The starting design is a helical minibinder of 63 residues. It lays its second and fourth helices against a long helix of the target, the RND efflux pump membrane fusion protein barrel-sandwich domain-containing protein from Mycobacteriaceae.

Target sequence, possibly one domain of the protein: MGWFERVRKASAGQRVTRSDITAAQAAFAELNALNAERERLTRDGMSGVATITGIRQNVATTALGAWHELELDVRLPDGEPYRAARRVSLELSTAPHIKVGAEVPVRVDPRNPLTVLVMAAP

Starting design: SDEALIEMFLRRFSAWMLREIAARFFGHPRVRTRREAERVLRRELRRHAREGNYEFLYRFLAQ

Folding the sequences together gives this model.
């Protein structure tokens, strides 16, 4: 169930509060920032693959909801494998491909190899 | 017109962003393609427009 659906159900027969509107605006701002990073790394990043070696669930909560930390073993075409971590905001129950042992495509910032974007399967 | 605004919205964003909007703001977490996301978002945005609610269109297009 999406965030706006939860707000709509909670407000049936009731007025939506200012804090509910502010939370929606904060969530959209966070999503825009993620999209901007994704567009930058899709354009300018180095392509690679990573193996998910660990998942720490619920390491933070923001307006987008729960965040999880993926431990990664990153491999670029011309480099030695190295460890990195990436926090992701997603519902793990709807993303079964995000599991320990999975290989996922990544984009890596050429100016900071610890900045790794995990590309979602389709 | 409402259809023109909706089409501008759908063209403004990448496939990834449309899928994330559908999932997080409209409760459709399992859309897989741009075409599926567009279908879902047309339906949801048309419903909002019929209710006189253009807040989503204005907020997203103003970004």
């Amino acid at each position: 169930m999406g965030w706006f659906e939860r707000v709509r159900k909670a407000s049936a027969g009731q007025r939506v509060t200012r804090s509910d509107i502010t939370a929606a605006q904060a969530a959209f701002a966070e999503l825009n920032a993620l999209n901007a990073e994704r567009e930058r790394l899709t354009r300018d990043g180095m392509s690679g693959v990573a193996t998910i070696t660990g998942i720490r669930q619920n390491v933070a909560t923001t307006a987008l909801g729960a965040w999880h930390e993926l431990e990664l073993d990153v491999r670029l075409p011309d480099g030695e494998p190295y460890r990195a971590a990436r926090r992701v905001s997603l519902e793990l129950s709807t993303a079964p491909h995000i599991k320990v042992g999975a290989e996922v495509p990544v984009r890596v910032d050429p100016r900071n190899p610890l900045t790794v974007l995990v590309m979602a399967a389709p | 017109s409402d259809e023109a605004l909706i089409e501008m919205f759908l063209r403004r964003f990448s496939a990834w962003m449309l899928r994330e909007i559908a999932a997080r703001f409209f409760g459709h977490p399992r859309v897989r393609t741009r075409r599926e996301a567009e279908r879902v978002l047309r339906r949801e945005l048309r419903r909002h427009a019929r209710e006189g609610n253009y807040e989503f269109l204005y907020r997203f297009l103003a970004q």

All structures and binding changes here are computed, and none has been checked by measurement.

Binder Ser14 hydrogen-bonds to target Asn35. In the binder's second helix, Trp16, Met17, Glu20 and Phe25 cover the target helix from Ala27 to Arg38, while Arg24 reaches the target loops at Leu64 and Ser89. Binder Pro29 rests on target Thr94. Near the binder's C-terminus, Phe56 meets target Phe4, Arg59 meets target Gln25, and Phe60 and Gln63 lie against target Phe28.

The first candidate is Glu55Gly, at a fourth-helix position with no lasting target contact. The model returns essentially unaltered binding. Glycine makes no steady contact either, but the pose shifts, bringing binder Ile21, Tyr58 and Leu61 against target Phe28, Val7 and Trp3, respectively. The rearrangement apparently offers no net benefit, and the start remains the working design.

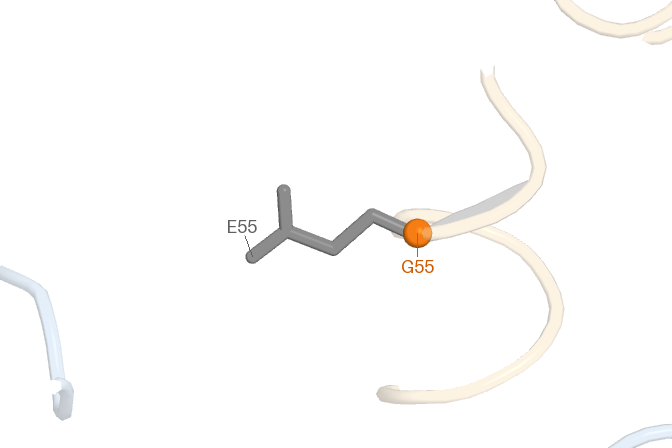
Glu55Gly, with the old binder laid onto the new pose: the old side chain is gray, the new one orange, and target residues, blue in the close-ups, are here too distant to draw. These views use one predicted model apiece and draw its polar contacts as dashes; the text follows the consensus of the predictions, so the two can differ.

Ala23Tyr and Phe25Trp come together in the second helix. Ala23 has no steady partner, whereas Phe25 sits among target Phe4, Ala27, Phe28 and Leu31. Our model suggests that the pair severely hinders recognition of the target. No reliable pose emerges. Tryptophan may be too large for this hydrophobic patch, though the tyrosine could also be responsible. Neither is kept.

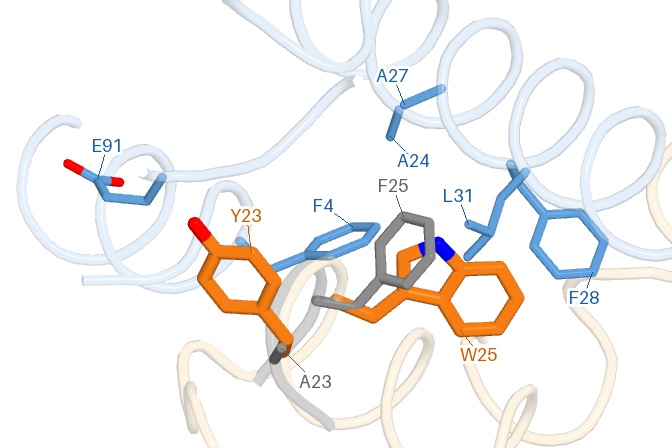
Phe25Trp and Ala23Tyr laid onto the earlier pose, with target Phe4, Ala24, Ala27, Phe28, Leu31 and Glu91.

The next candidate combines Arg24Phe and Arg32Tyr. Arg24 touches target Leu31, Leu64 and Ser89, hydrogen-bonding to the backbones of the latter two and to the serine side chain; loop residue Arg32 only grazes target Pro122. In predicted binding, this candidate is far inferior to the working design. It cannot be placed with confidence and is dropped. Phenylalanine cannot donate arginine's hydrogen bonds, a plausible cause that the paired substitution leaves unproven.

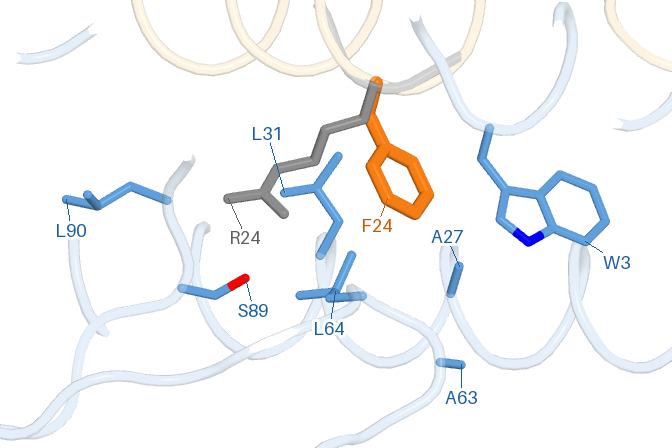
Arg24Phe laid onto the earlier pose, near target residues including Leu31, Leu64 and Ser89.

Arg59Met replaces a fourth-helix arginine that leans on target Gln25. The computed takeaway is that binding improves greatly. Methionine retains that contact and adds target Ala24 and Phe28. Elsewhere, binder Ile21 gains target Phe28, binder Phe25 gains target Ala24, and binder Glu55 gains the target's own Ile21, while binder Met17 and Arg24 lose target Asn32 and Leu31, respectively. A flexible, uncharged side chain probably suits this largely nonpolar stretch better than arginine does. This candidate becomes the working design.

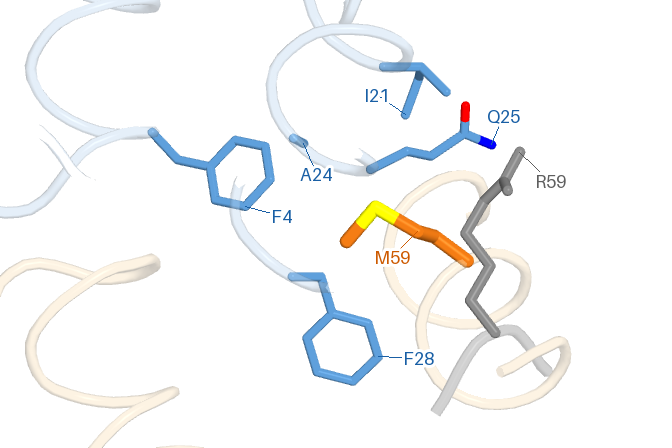
Arg59Met with target Phe4, Ile21, Ala24, Gln25 and Phe28.

Arg47Tyr and Glu51His alter the third helix, where Arg47 lies close to the similarly charged target Arg8 and Glu51 has no stable contact. Model output for the pair is improved binding to the target. Tyr47 merely brushes target Ala12, and His51 does the same at target Gly13. With so little new packing, relief of charge repulsion is a reasonable explanation, although neither substitution is tested alone. Both are carried forward.

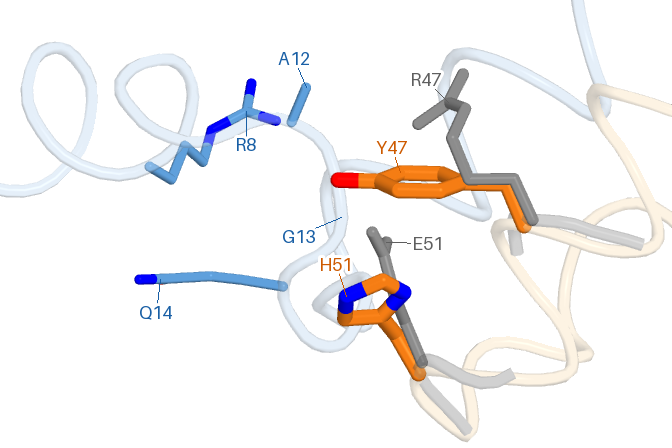
Arg47Tyr and Glu51His with target Arg8, Ala12, Gly13 and Gln14.

Arg24Pro is paired with Asn53Ser. Arg24 hydrogen-bonds to target Leu64 and Ser89, and Asn53, in a binder loop, to the backbone of target Gln14. The model suggests that recognition is strongly hindered. It finds no dependable pose. Proline removes the arginine's hydrogen-bond donors and may distort the second helix, while serine may be too short to replace the asparagine. The working design stands.

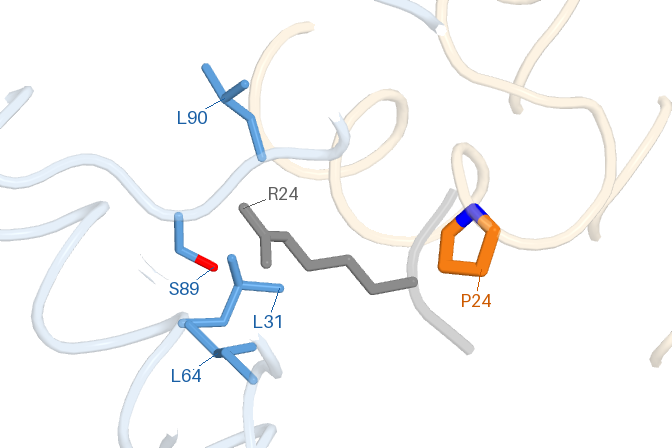
Arg24Pro laid onto the earlier pose, with target Leu31, Leu64, Ser89 and Leu90.

Phe60Met changes a fourth-helix residue whose ring rests against target Phe28. For binding the target, the result is predicted to be inferior to the working design. Met60 still reaches target Phe28, and binder Met17 regains target Asn32. The loss may therefore lie in the quality of the packing, with a flexible chain replacing a broad contact between aromatic rings. Phe60 stays.

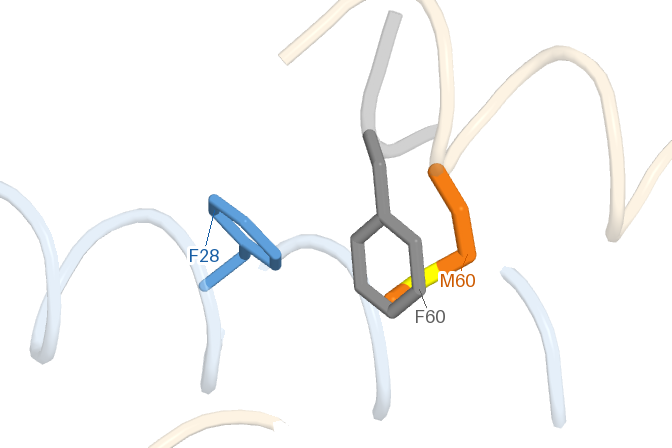
Phe60Met beside target Phe28.

Asn53His exchanges the loop residue that bonds to the backbone of target Gln14. The takeaway from the calculation is that binding holds steady. Histidine preserves that bond, lies against target Gln14 and adds a bond to the backbone of target Ser11, which binder His48 now also touches. These extra contacts bring no evident advantage, so Asn53 is retained.

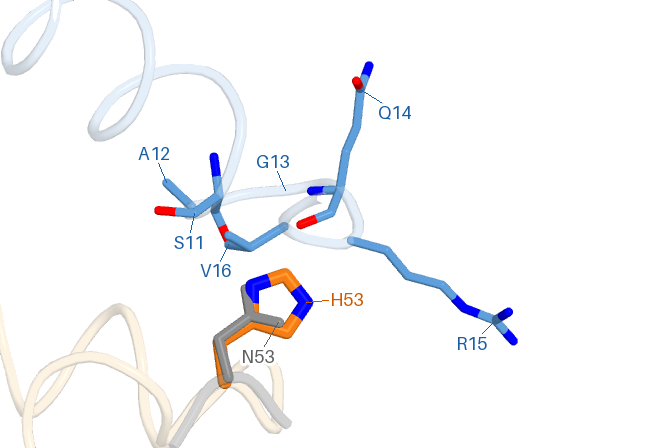
Asn53His with the target stretch from Ser11 to Val16.

Arg30Lys concerns a binder loop residue that skims target Ser93 and Thr94. The model reports practically unaltered binding. Lysine keeps the positive charge but has no persistent partner, suggesting that the arginine's glancing contacts contribute little. The substitution is not adopted.

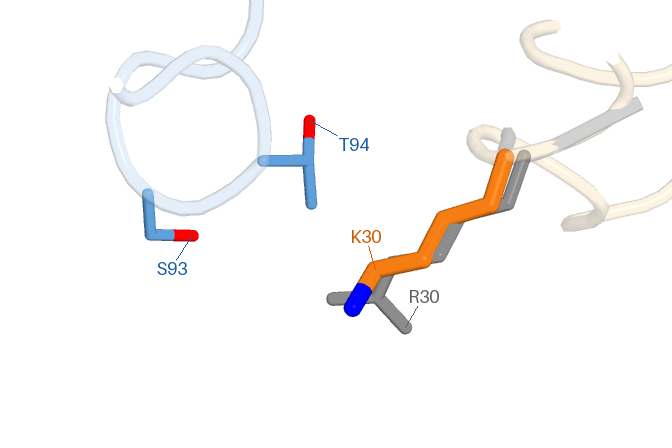
Arg30Lys with target Ser93 and Thr94.

Phe25Leu comes with Arg32Ile. In the working design, Phe25 covers target Ala24, Ala27 and Phe28, and Arg32 has no regular contact. Our model suggests that the pair has little effect on recognition. Leu25 meets target Phe4 instead, and Ile32 stays unengaged. Binder Met17 gains target Asn32 and the backbone of binder Phe26 bonds to target Arg8, while binder Trp16 and Ile21 lose target Leu31 and Phe28, respectively. Gains and losses may roughly cancel, and the working design is unchanged.

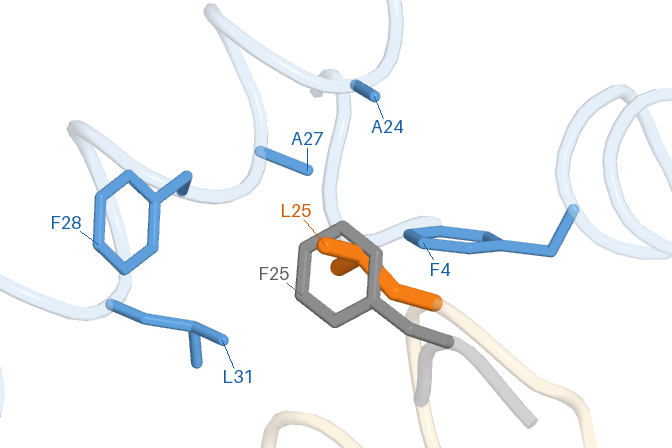
Phe25Leu with target Phe4, Ala24, Ala27, Phe28 and Leu31.

Phe13Asn and Trp16Leu make up the next candidate. Phe13, in the loop before the second helix, contacts target Phe28, and Trp16 spans target Leu31, Leu34, Asn35 and Arg38. In expected binding, this binder falls far below the working design. No trustworthy pose is found. Shrinking both aromatic residues probably removes much of the surface buried against the target helix, but their shares cannot be separated. Both substitutions are discarded.

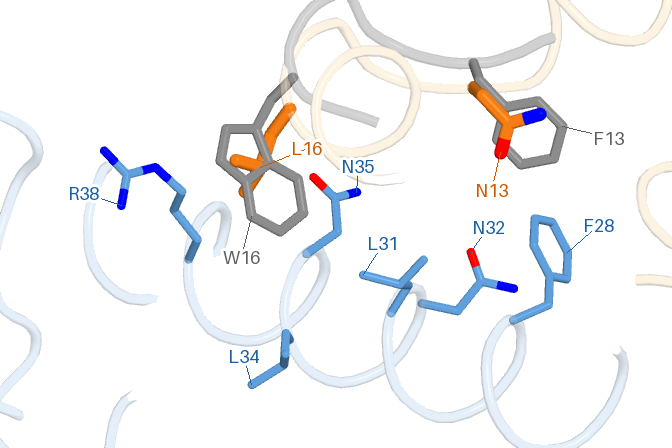
Trp16Leu and Phe13Asn with target Phe28, Leu31, Asn32, Leu34, Asn35 and Arg38.

Ile21Lys is combined with Arg30Leu. Binder Ile21, in the second helix, sits against target Phe28, while Arg30 lightly touches target Ser93 and Thr94. The predicted upshot is that binding deteriorates sharply. The model settles on no convincing arrangement. A charged lysine facing the target's aromatic ring seems the likelier cause, though an effect of Leu30 cannot be excluded. The pair is set aside.

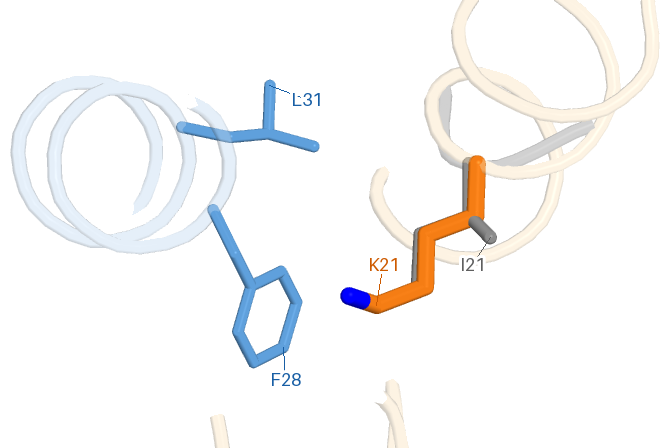
Ile21Lys laid onto the earlier pose, with target Phe28 and Leu31.

Met59Tyr replaces the methionine lying across target Ala24, Gln25 and Phe28. Model output shows greatly impaired binding. Tyrosine holds target Gln25 and Phe28 but loses Ala24, and binder Phe56 picks up target Trp3. Arginine also misses target Ala24, so this site seems to favor a slim, nonpolar chain that can bend toward the alanine. Met59 remains.

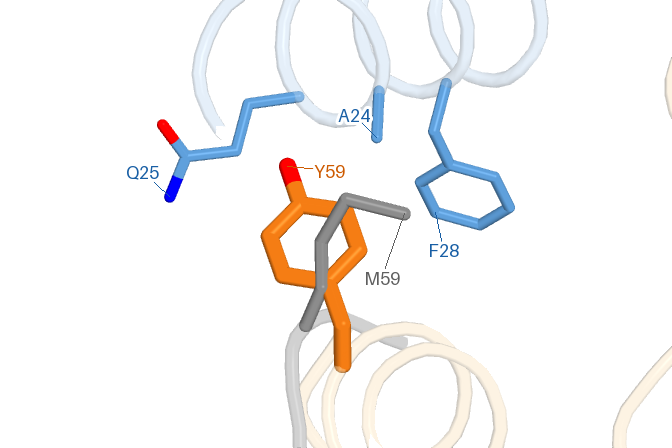
Met59Tyr with target Ala24, Gln25 and Phe28.

Glu20Gln and Glu55Ser are tried together. Glu20 lies on target Leu31, while Glu55 now forms a salt bridge with target Arg15 and contacts target Val16 and Ile21. The model indicates that recognition is largely unaffected. Gln20 keeps its contact, whereas Ser55 loses the salt bridge and only brushes the two nonpolar residues. The bridge may be worth little, as is common when water competes for the charges. Neither substitution is taken up.

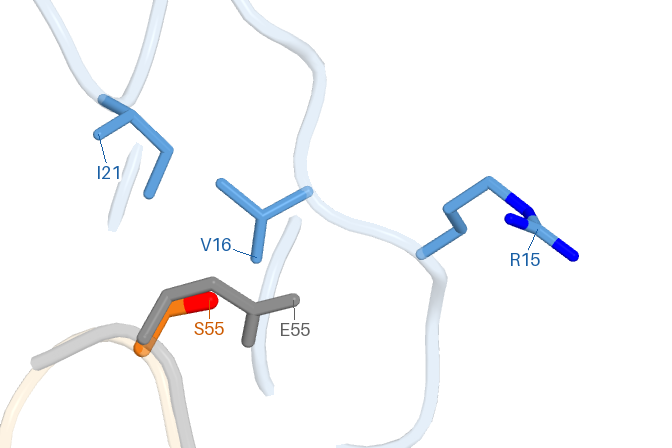
Glu55Ser with target Arg15, Val16 and Ile21.

Another candidate joins Phe25Leu and Phe60Met. Both phenylalanines contact target Phe28, and Phe25 also covers target Ala24 and Ala27. In modelled binding, the combination is far inferior to the working design. Leu25 touches target Trp3, Phe28 and Leu31, and Met60 stays on target Phe28. Binder Met17, Arg24 and Asn53 gain target Asn32, Leu31 and Val16, respectively, while binder Trp16 loses target Leu31. The drop exceeds that for Phe60Met alone, so leucine at position 25 may be tolerable only while the ring at 60 remains. Both rings are retained.

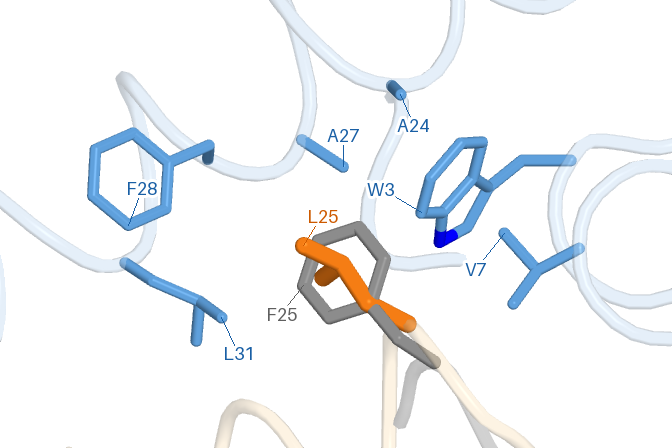
Phe25Leu with target Trp3, Val7, Ala24, Ala27, Phe28 and Leu31.

Glu20Gln returns with Glu55Asp, again changing the glutamate on target Leu31 and the one beside target Arg15, Val16 and Ile21. The computed takeaway is that binding stays level. Gln20 still meets target Leu31. Asp55 lacks the salt bridge but touches target Val16 and bonds to its backbone, and binder Arg24 and Arg32 gain target Leu31 and Pro122, respectively. Position 55 appears permissive, consistent with the glycine and serine candidates. The working design keeps its glutamates.

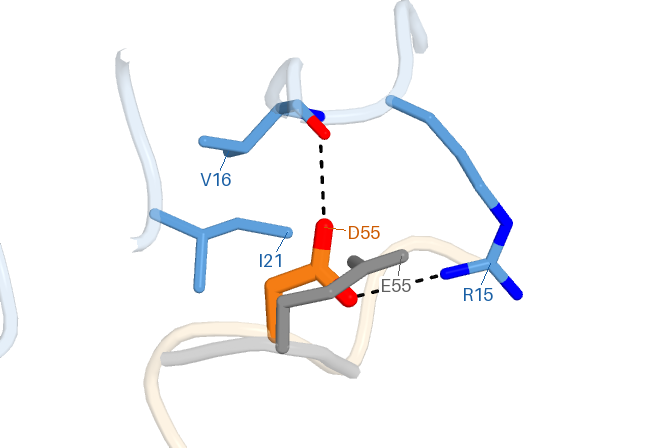
Glu55Asp with target Arg15, Val16 and Ile21.

Phe25Gln and Met59Arg change residues that share target Ala24 and Phe28, with Phe25 also touching target Ala27 and Met59 target Gln25. The model returns severely impaired binding. No credible pose results, and the candidate is dropped. Both substitutions bring polar groups to a nonpolar surface, which probably explains the loss; arginine has already fared much worse than methionine here, so the glutamine's own cost is unknown.

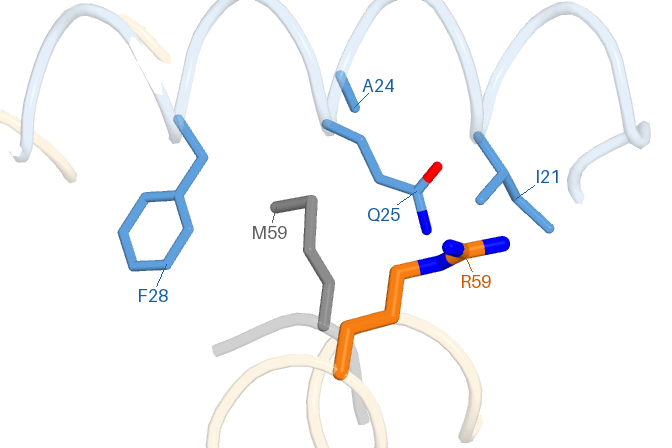
Met59Arg laid onto the earlier pose, with target Ile21, Ala24, Gln25 and Phe28.

The best design overall carries Arg47Tyr, Glu51His and Arg59Met. It is predicted to bind far better than the start, and its interface is modelled with confidence.

Final design: SDEALIEMFLRRFSAWMLREIAARFFGHPRVRTRREAERVLRRELRYHARHGNYEFLYMFLAQ

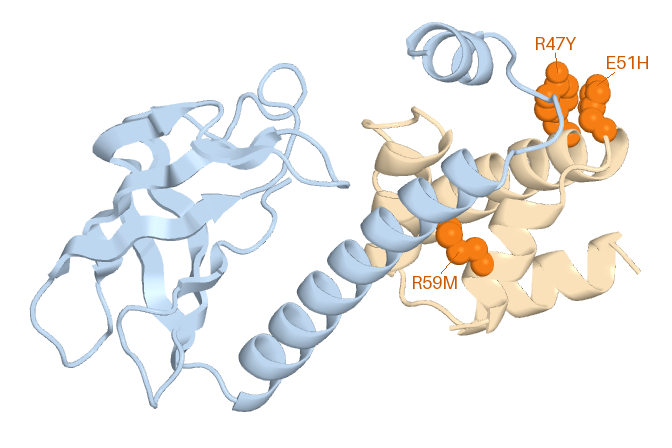
The whole final complex, with the target pale blue, the binder pale orange and the side chains changed by Arg47Tyr, Glu51His and Arg59Met as orange spheres.

The predictions favor a binder that surrounds target Phe28 with nonpolar side chains, here Phe13, Met17, Ile21, Phe25, Met59 and Phe60. The clearest preferences are for flexible methionine over arginine or tyrosine at binder position 59, and for an aromatic ring over methionine at 60. Paired substitutions suggest, less directly, keeping the broad ring of binder Trp16 along target Leu31 to Arg38, and the long hydrogen-bond donor Arg24 at target Leu64 and Ser89. Binder Tyr47 and His51 are favored together, possibly because they leave no arginine facing target Arg8. Binder positions 53 and 55 accept the alternatives tried, as 20 accepts glutamine and 30 lysine, without predicted gain. The changes to avoid, by these predictions, are those that put charged or polar groups at binder positions 13, 21, 25 or 59, enlarge 23 and 25 together, strip the hydrogen bonds from 24, or remove the rings at both 25 and 60.